User: The target is the bacterial ATP-dependent Clp protease adapter protein ClpS: MATEPGQHRGTAILEREEARDAKPPRWKVVLLNDDYTTMEFVIHVLKSYFHKSHAEATELMLTVHEQGSAVAGVYSRDIAETKVAQVQAAATAEGHPLRCRAEPE

The starting nanobody, numbered sequentially along its chain, is: QVQLVESGGGLVQAGDSLRLSCAASGRFNNIFEYGWFRQAPGKERERVASINLIEDTIDYADSVKGRFTISRDNAKRTLYLQMNTLKPEDTAVYYCAALDLDGQYYWGQGTQVTVSS

All structures and binding effects here are computed, not measured.

Should serine in place of the nanobody's Asn30 be avoided?

Reply: No, it boosts predicted binding, and the variant becomes the parent sequence. Both side chains at this CDR1 position only graze the target's Met39 and His65, so the contacts don't explain the gain.

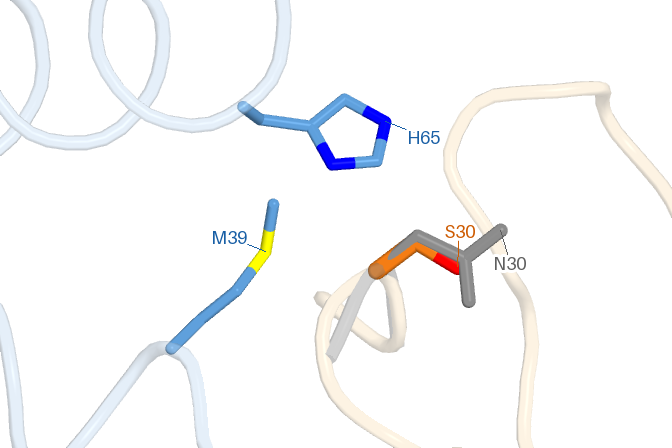
Serine (new, orange) in place of Asn30 (old, gray), with the target's Met39 and His65 in blue. Throughout, dashed lines are the polar contacts of just the one model drawn; the description keeps to bonds found in a majority of the models.

User: Would one anticipate weaker predicted binding with leucine in place of Arg27, histidine in place of Phe28 and leucine in place of Asp56?

Reply: Yes, weaker binding is predicted, so the parent sequence stays. Arg27 forms a salt bridge with the target's Asp35, which uncharged leucine cannot do; it rests against Thr38 instead. His28 gives up phenylalanine's packing against the target's Tyr36 and Thr38, while CDR2 position 56 still meets the target's His54. The CDR1 losses are plausible causes, though neither is isolated.

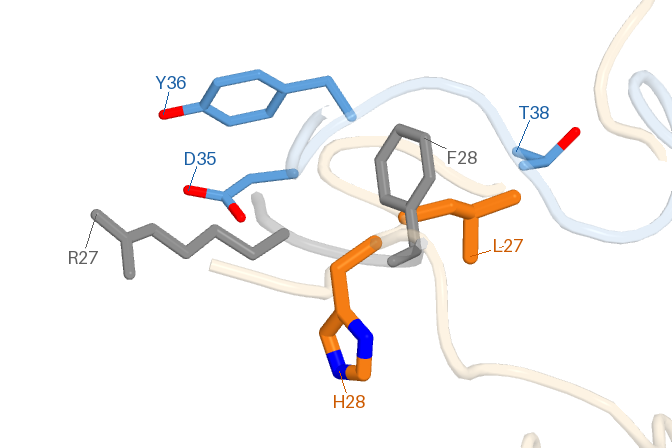
Leucine at 27 and histidine at 28, with target Asp35, Tyr36 and Thr38.

User: Any predicted binding benefit from alanine in place of Gly26, aspartate in place of Ser30 and asparagine in place of Asp56?

Reply: None. The set is a large predicted liability and is dropped. No reliable pose emerges, so there are no new contacts to explain it.

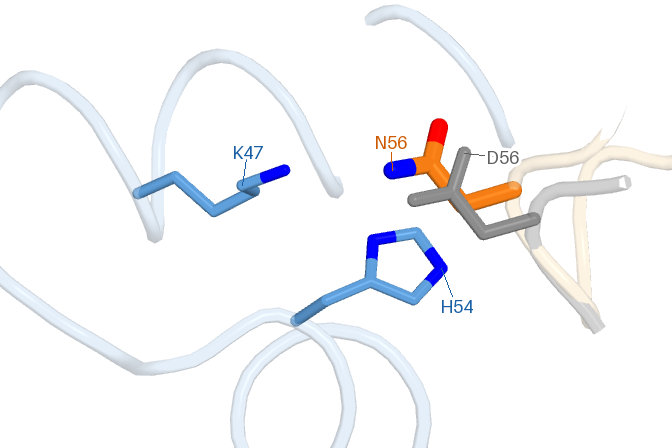
Asparagine in place of Asp56, with target Lys47 and His54.

User: Is modelled affinity enhanced with methionine in place of Gly26, glutamate in place of Asn29 and leucine in place of Asp56?

Reply: No, predicted affinity is greatly diminished, and the parent sequence stands. The model cannot place this variant with confidence. Asn29 normally nestles against the target's Asp34 and Asp35, which might repel a glutamate, but the other changes could also matter.

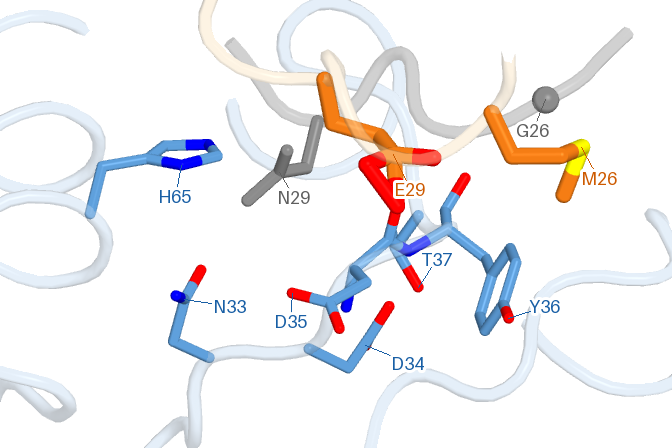
Methionine at 26 and glutamate at 29, with target Asn33 through Thr37 and His65.

User: Is it an upgrade to put tryptophan in place of Gly26, histidine in place of Arg27 and histidine in place of Tyr34?

Reply: No, a steep predicted downgrade, with no dependable pose, so it is discarded. Gly26 and Tyr34 make only glancing contact with the target. Histidine is shorter than arginine and mostly neutral, so it is probably a poor partner for the target's Asp35.

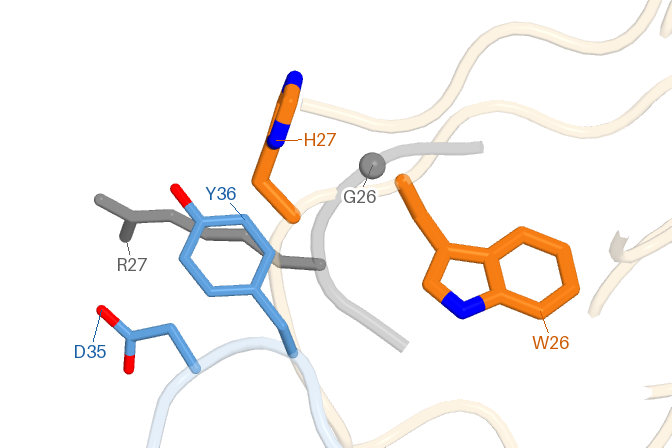
Tryptophan at 26 and histidine at 27, with target Asp35 and Tyr36.

User: Should valine in place of Asn29, asparagine in place of Ser30 and phenylalanine in place of Leu101 be avoided?

Reply: As a set, yes: predicted binding drops sharply, and no trustworthy pose remains. The parent sequence keeps Leu101, in CDR3, which lies against the target's Met39, Leu62 and His65. A ring might crowd that spot, but this variant also reverses the helpful change at 30 and removes Asn29's polar side chain.

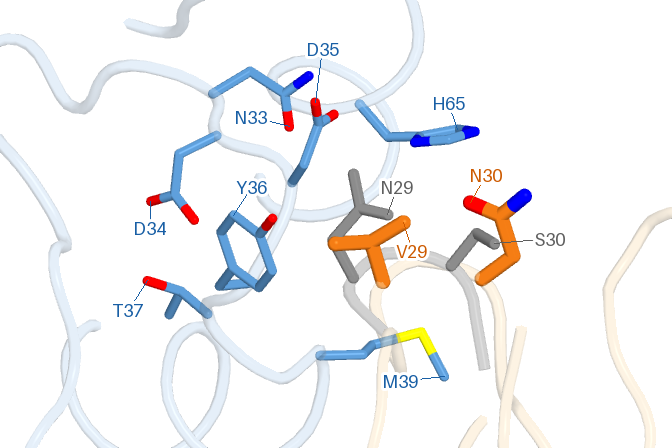
Valine at 29 and asparagine at 30, with target Asn33 through Thr37, Met39 and His65.

User: Would one anticipate weaker predicted binding with just threonine in place of Gly26?

Reply: Yes, weaker binding is expected, so glycine stays. Threonine presses against the target's Tyr36, which glycine only brushes. However, the nanobody's Asn29 loses its packing with Asp34 and its backbone hydrogen bond with Asp35, and framework Arg77 loses its bond to the target's Glu94 backbone. Glycine's flexibility may help the loop settle.

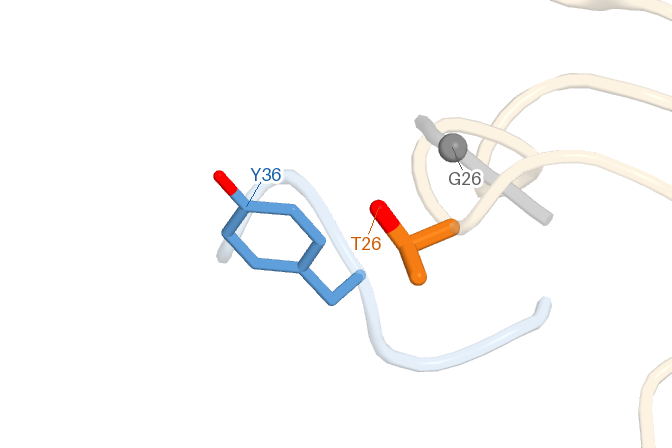
Threonine in place of Gly26, with target Tyr36.

User: Any computed binding benefit from glycine in place of Asn29?

Reply: Yes, a predicted benefit, and it is carried forward. Asparagine's packing and its hydrogen bond to the target's Asp34 backbone disappear. Glycine keeps the backbone bond with Asp35 and adds one from its own backbone to the target's His65. Having no side chain probably lets the main chain fit better here.

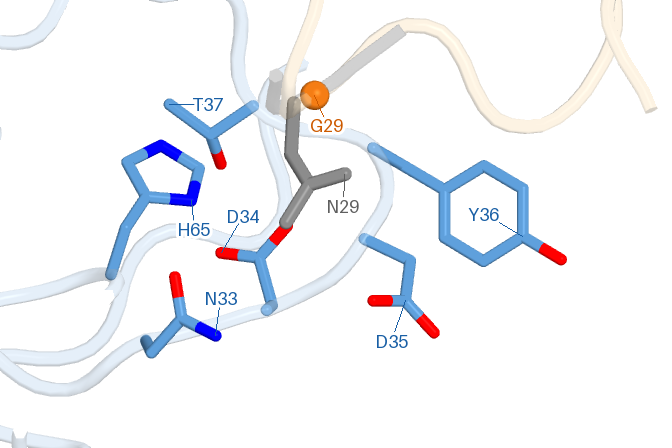
Glycine in place of Asn29, with target Asn33 through Thr37 and His65.

User: Is modelled affinity enhanced with isoleucine in place of Phe28, leucine in place of Ile54 and arginine in place of Leu99?

Reply: Yes, predicted affinity is greatly enhanced, making this the parent sequence. Ile28 loses the ring's contact with the target's Tyr36, keeps Thr38 and gains a backbone hydrogen bond with Asp35. In CDR2, position 54 moves from the target's Thr58 to Leu62, a hydrophobic match for leucine. CDR3 position 99 has no lasting contact either way. No single change can be credited.

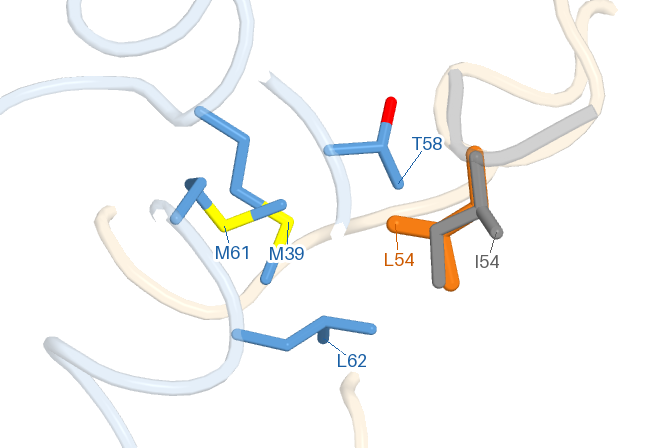
Leucine in place of Ile54, with target Met39, Thr58, Met61 and Leu62.

User: Is it an upgrade to put lysine in place of Gly26, lysine in place of Gly29 and asparagine in place of Asp56?

Reply: No, a major predicted downgrade that is not kept. Lys26 finds no stable partner, and Asn56 stays against the target's His54. Lys29 hydrogen-bonds to the target's Asn33, Asp34 and Met39, but glycine's bonds vanish and the pose shifts. Arg27's salt bridge and Ile28's backbone bond with Asp35 also go, which probably outweighs the additions.

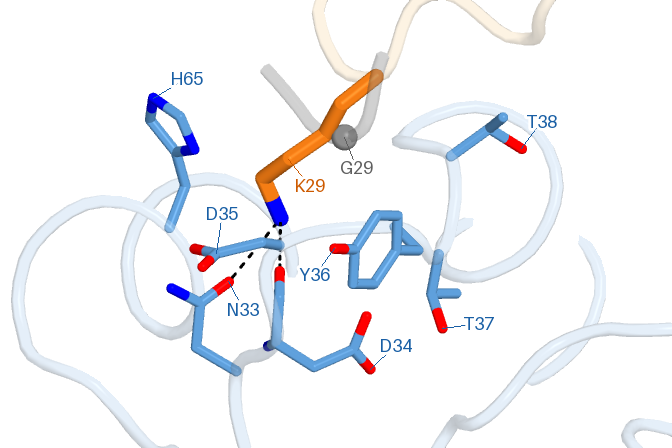
Lysine in place of Gly29, with target Asn33 through Thr38 and His65.

User: Should valine in place of Gly29, histidine in place of Phe32 and phenylalanine in place of Tyr34 be avoided?

Reply: Together, yes: predicted binding falls steeply, with no credible pose, and the parent sequence is retained. Branched valine may hinder the backbone fit at 29, and polar histidine may suit the target's Met39 less well than Phe32 does. Both are only inferences.

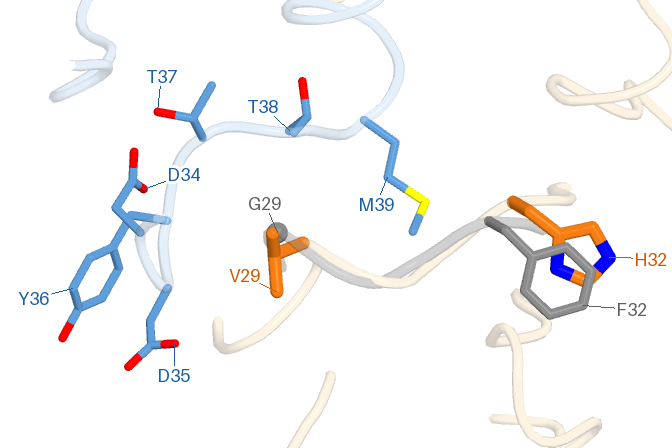
Valine at 29 and histidine at 32, with target Asp34 through Met39.

User: Would one anticipate weaker predicted binding with phenylalanine in place of Gly26, lysine in place of Arg27 and phenylalanine in place of Gly29?

Reply: Yes, much weaker binding is predicted, so none is adopted. Lysine preserves the positive charge, but two flexible glycines become bulky rings, possibly distorting CDR1. The pose is too uncertain to tell.

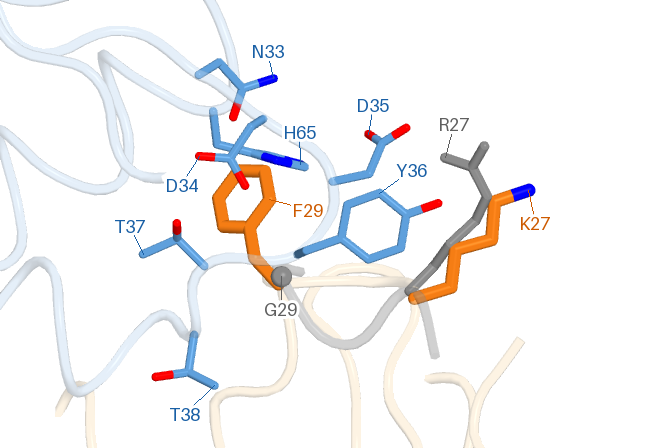
Lysine at 27 and phenylalanine at 29, with target Asn33 through Thr38 and His65.

User: Any expected binding benefit from asparagine in place of Gly29, isoleucine in place of Leu54 and glycine in place of Asp56?

Reply: None. They are a heavy predicted liability and are set aside. Asn29 regains the target's Asp34 but forfeits the His65 bond, consistent with the earlier preference for glycine. Ile54 trades the target's Leu62 for Met39, Thr58, Met61 and a bond to His54, while Gly56 loses touch with that histidine. The nanobody's Ile28 also leaves Thr38 for Tyr36.

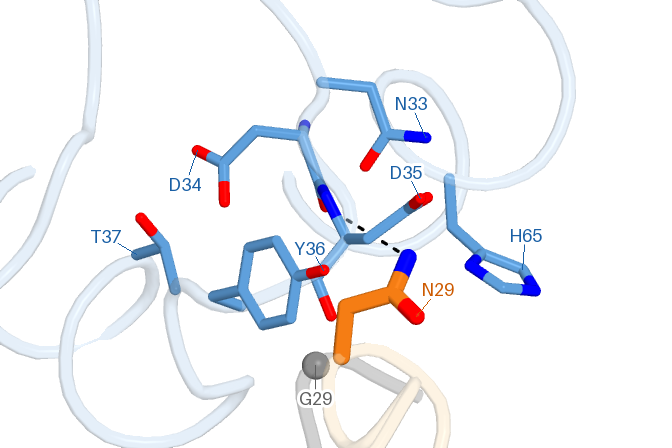
Asparagine in place of Gly29, with target Asn33 through Thr37 and His65.

User: Is modelled affinity enhanced with leucine in place of Gly26, asparagine in place of Ser30 and tyrosine in place of Leu54?

Reply: No, predicted affinity is much diminished, and the parent sequence holds. All three gain contact with the target: Leu26 with Tyr36, Asn30 with His65, and Tyr54 with His54 and Thr58. Yet the nanobody's Arg77 loses its hydrogen bonds to the target's Glu94, Gly95 and His96, suggesting that added bulk disturbs a distant anchor.

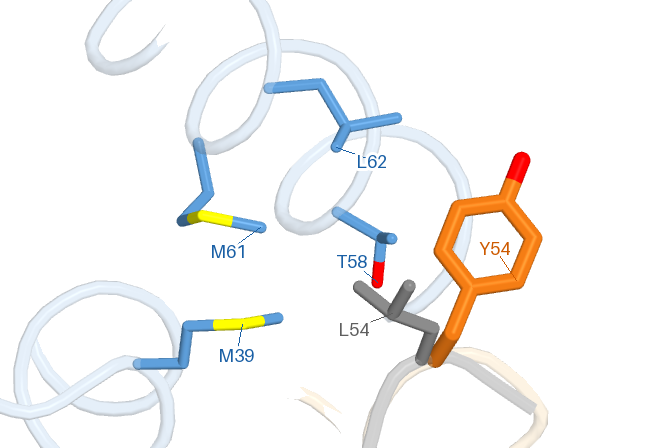
Tyrosine in place of Leu54, with target Met39, Thr58, Met61 and Leu62.

User: Is tryptophan in place of Ile28 an upgrade?

Reply: No, a predicted downgrade, so isoleucine stays. The backbone bond with the target's Asp35 survives, but packing against Thr38 is lost, and new contacts from the nanobody's Leu53 don't compensate. The large ring seems to fit less well.

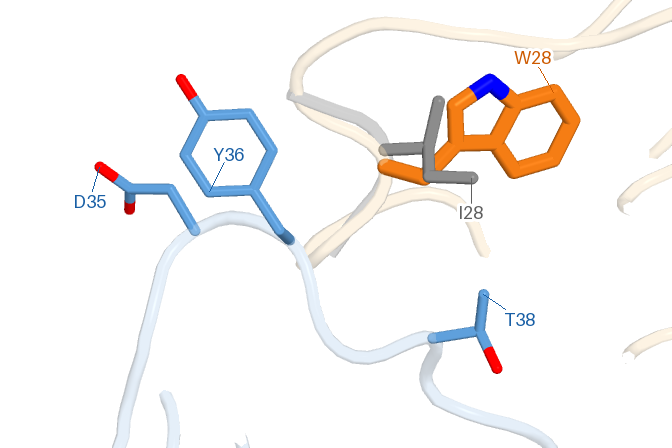
Tryptophan in place of Ile28, with target Asp35, Tyr36 and Thr38.

User: Should aspartate in place of Asn52, valine in place of Leu53 and leucine in place of Asp56 be avoided?

Reply: No, they boost predicted binding and are kept. Position 52 still has no persistent contact, while 53 and 56 still meet the target's Glu40 and His54, respectively. Neighbouring Leu54 exchanges the target's Leu62 for Met39 and Met61, and its backbone bonds to His54. CDR2 may sit better, though no change is isolated. Leu56 also appears in two losing variants, so its company seems to matter.

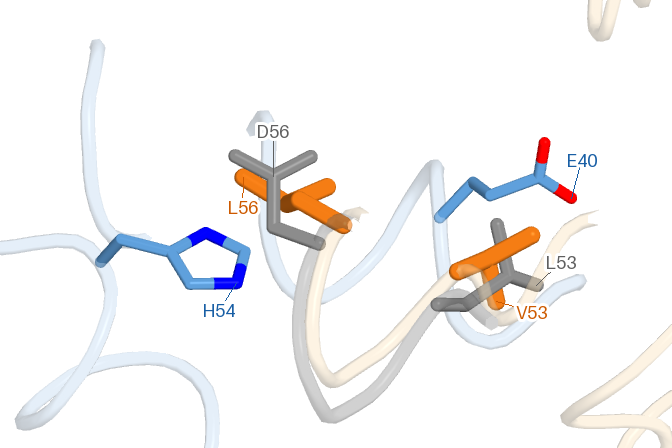
Valine at 53 and leucine at 56, with target Glu40 and His54.

User: Which design is best overall?

Reply: That last variant, with a confidently modelled interface and predicted binding far better than the start: QVQLVESGGGLVQAGDSLRLSCAASGRIGSIFEYGWFRQAPGKERERVASIDVLELTIDYADSVKGRFTISRDNAKRTLYLQMNTLKPEDTAVYYCAARDLDGQYYWGQGTQVTVSS

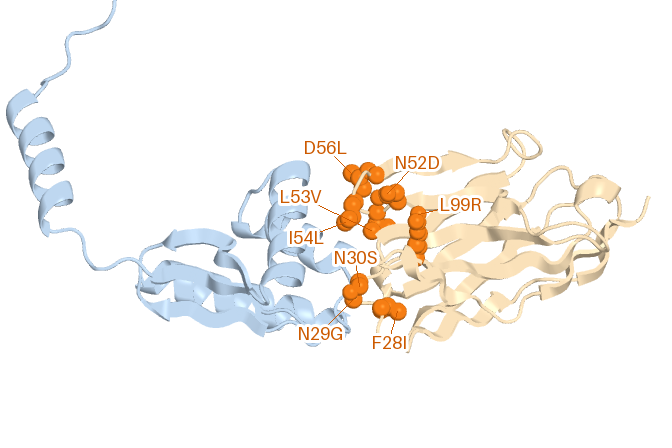
The final complex, target pale blue and nanobody pale orange, with side chains that differ from the start as orange spheres.

User: What does this target want from a binder?

Reply: Along the target's Asp35 to Thr38 loop, the predictions favor Arg27 for the salt bridge, a moderately sized hydrophobic residue such as isoleucine at 28, and glycine at 29 for backbone bonding. They prefer glycine at 26 and serine over asparagine at 30.

On the target's helices, the favored design uses aliphatic side chains: Val53 against Glu40, Leu54 against Met39, Thr58 and Met61, Leu56 against His54, and Leu101 against Met39, Leu62 and His65. The framework supplies polar anchors, with Arg72 pairing with the target's Glu40, Asn74 bonding to Thr38, and Arg77 holding Glu94 through His96.

The predictions disfavor side chains at 26 and 29, tryptophan at 28, and extra contacts that cost those anchors or the Asp35 salt bridge. The single changes give the firmest evidence; the other preferences rest on grouped changes or modelled contacts.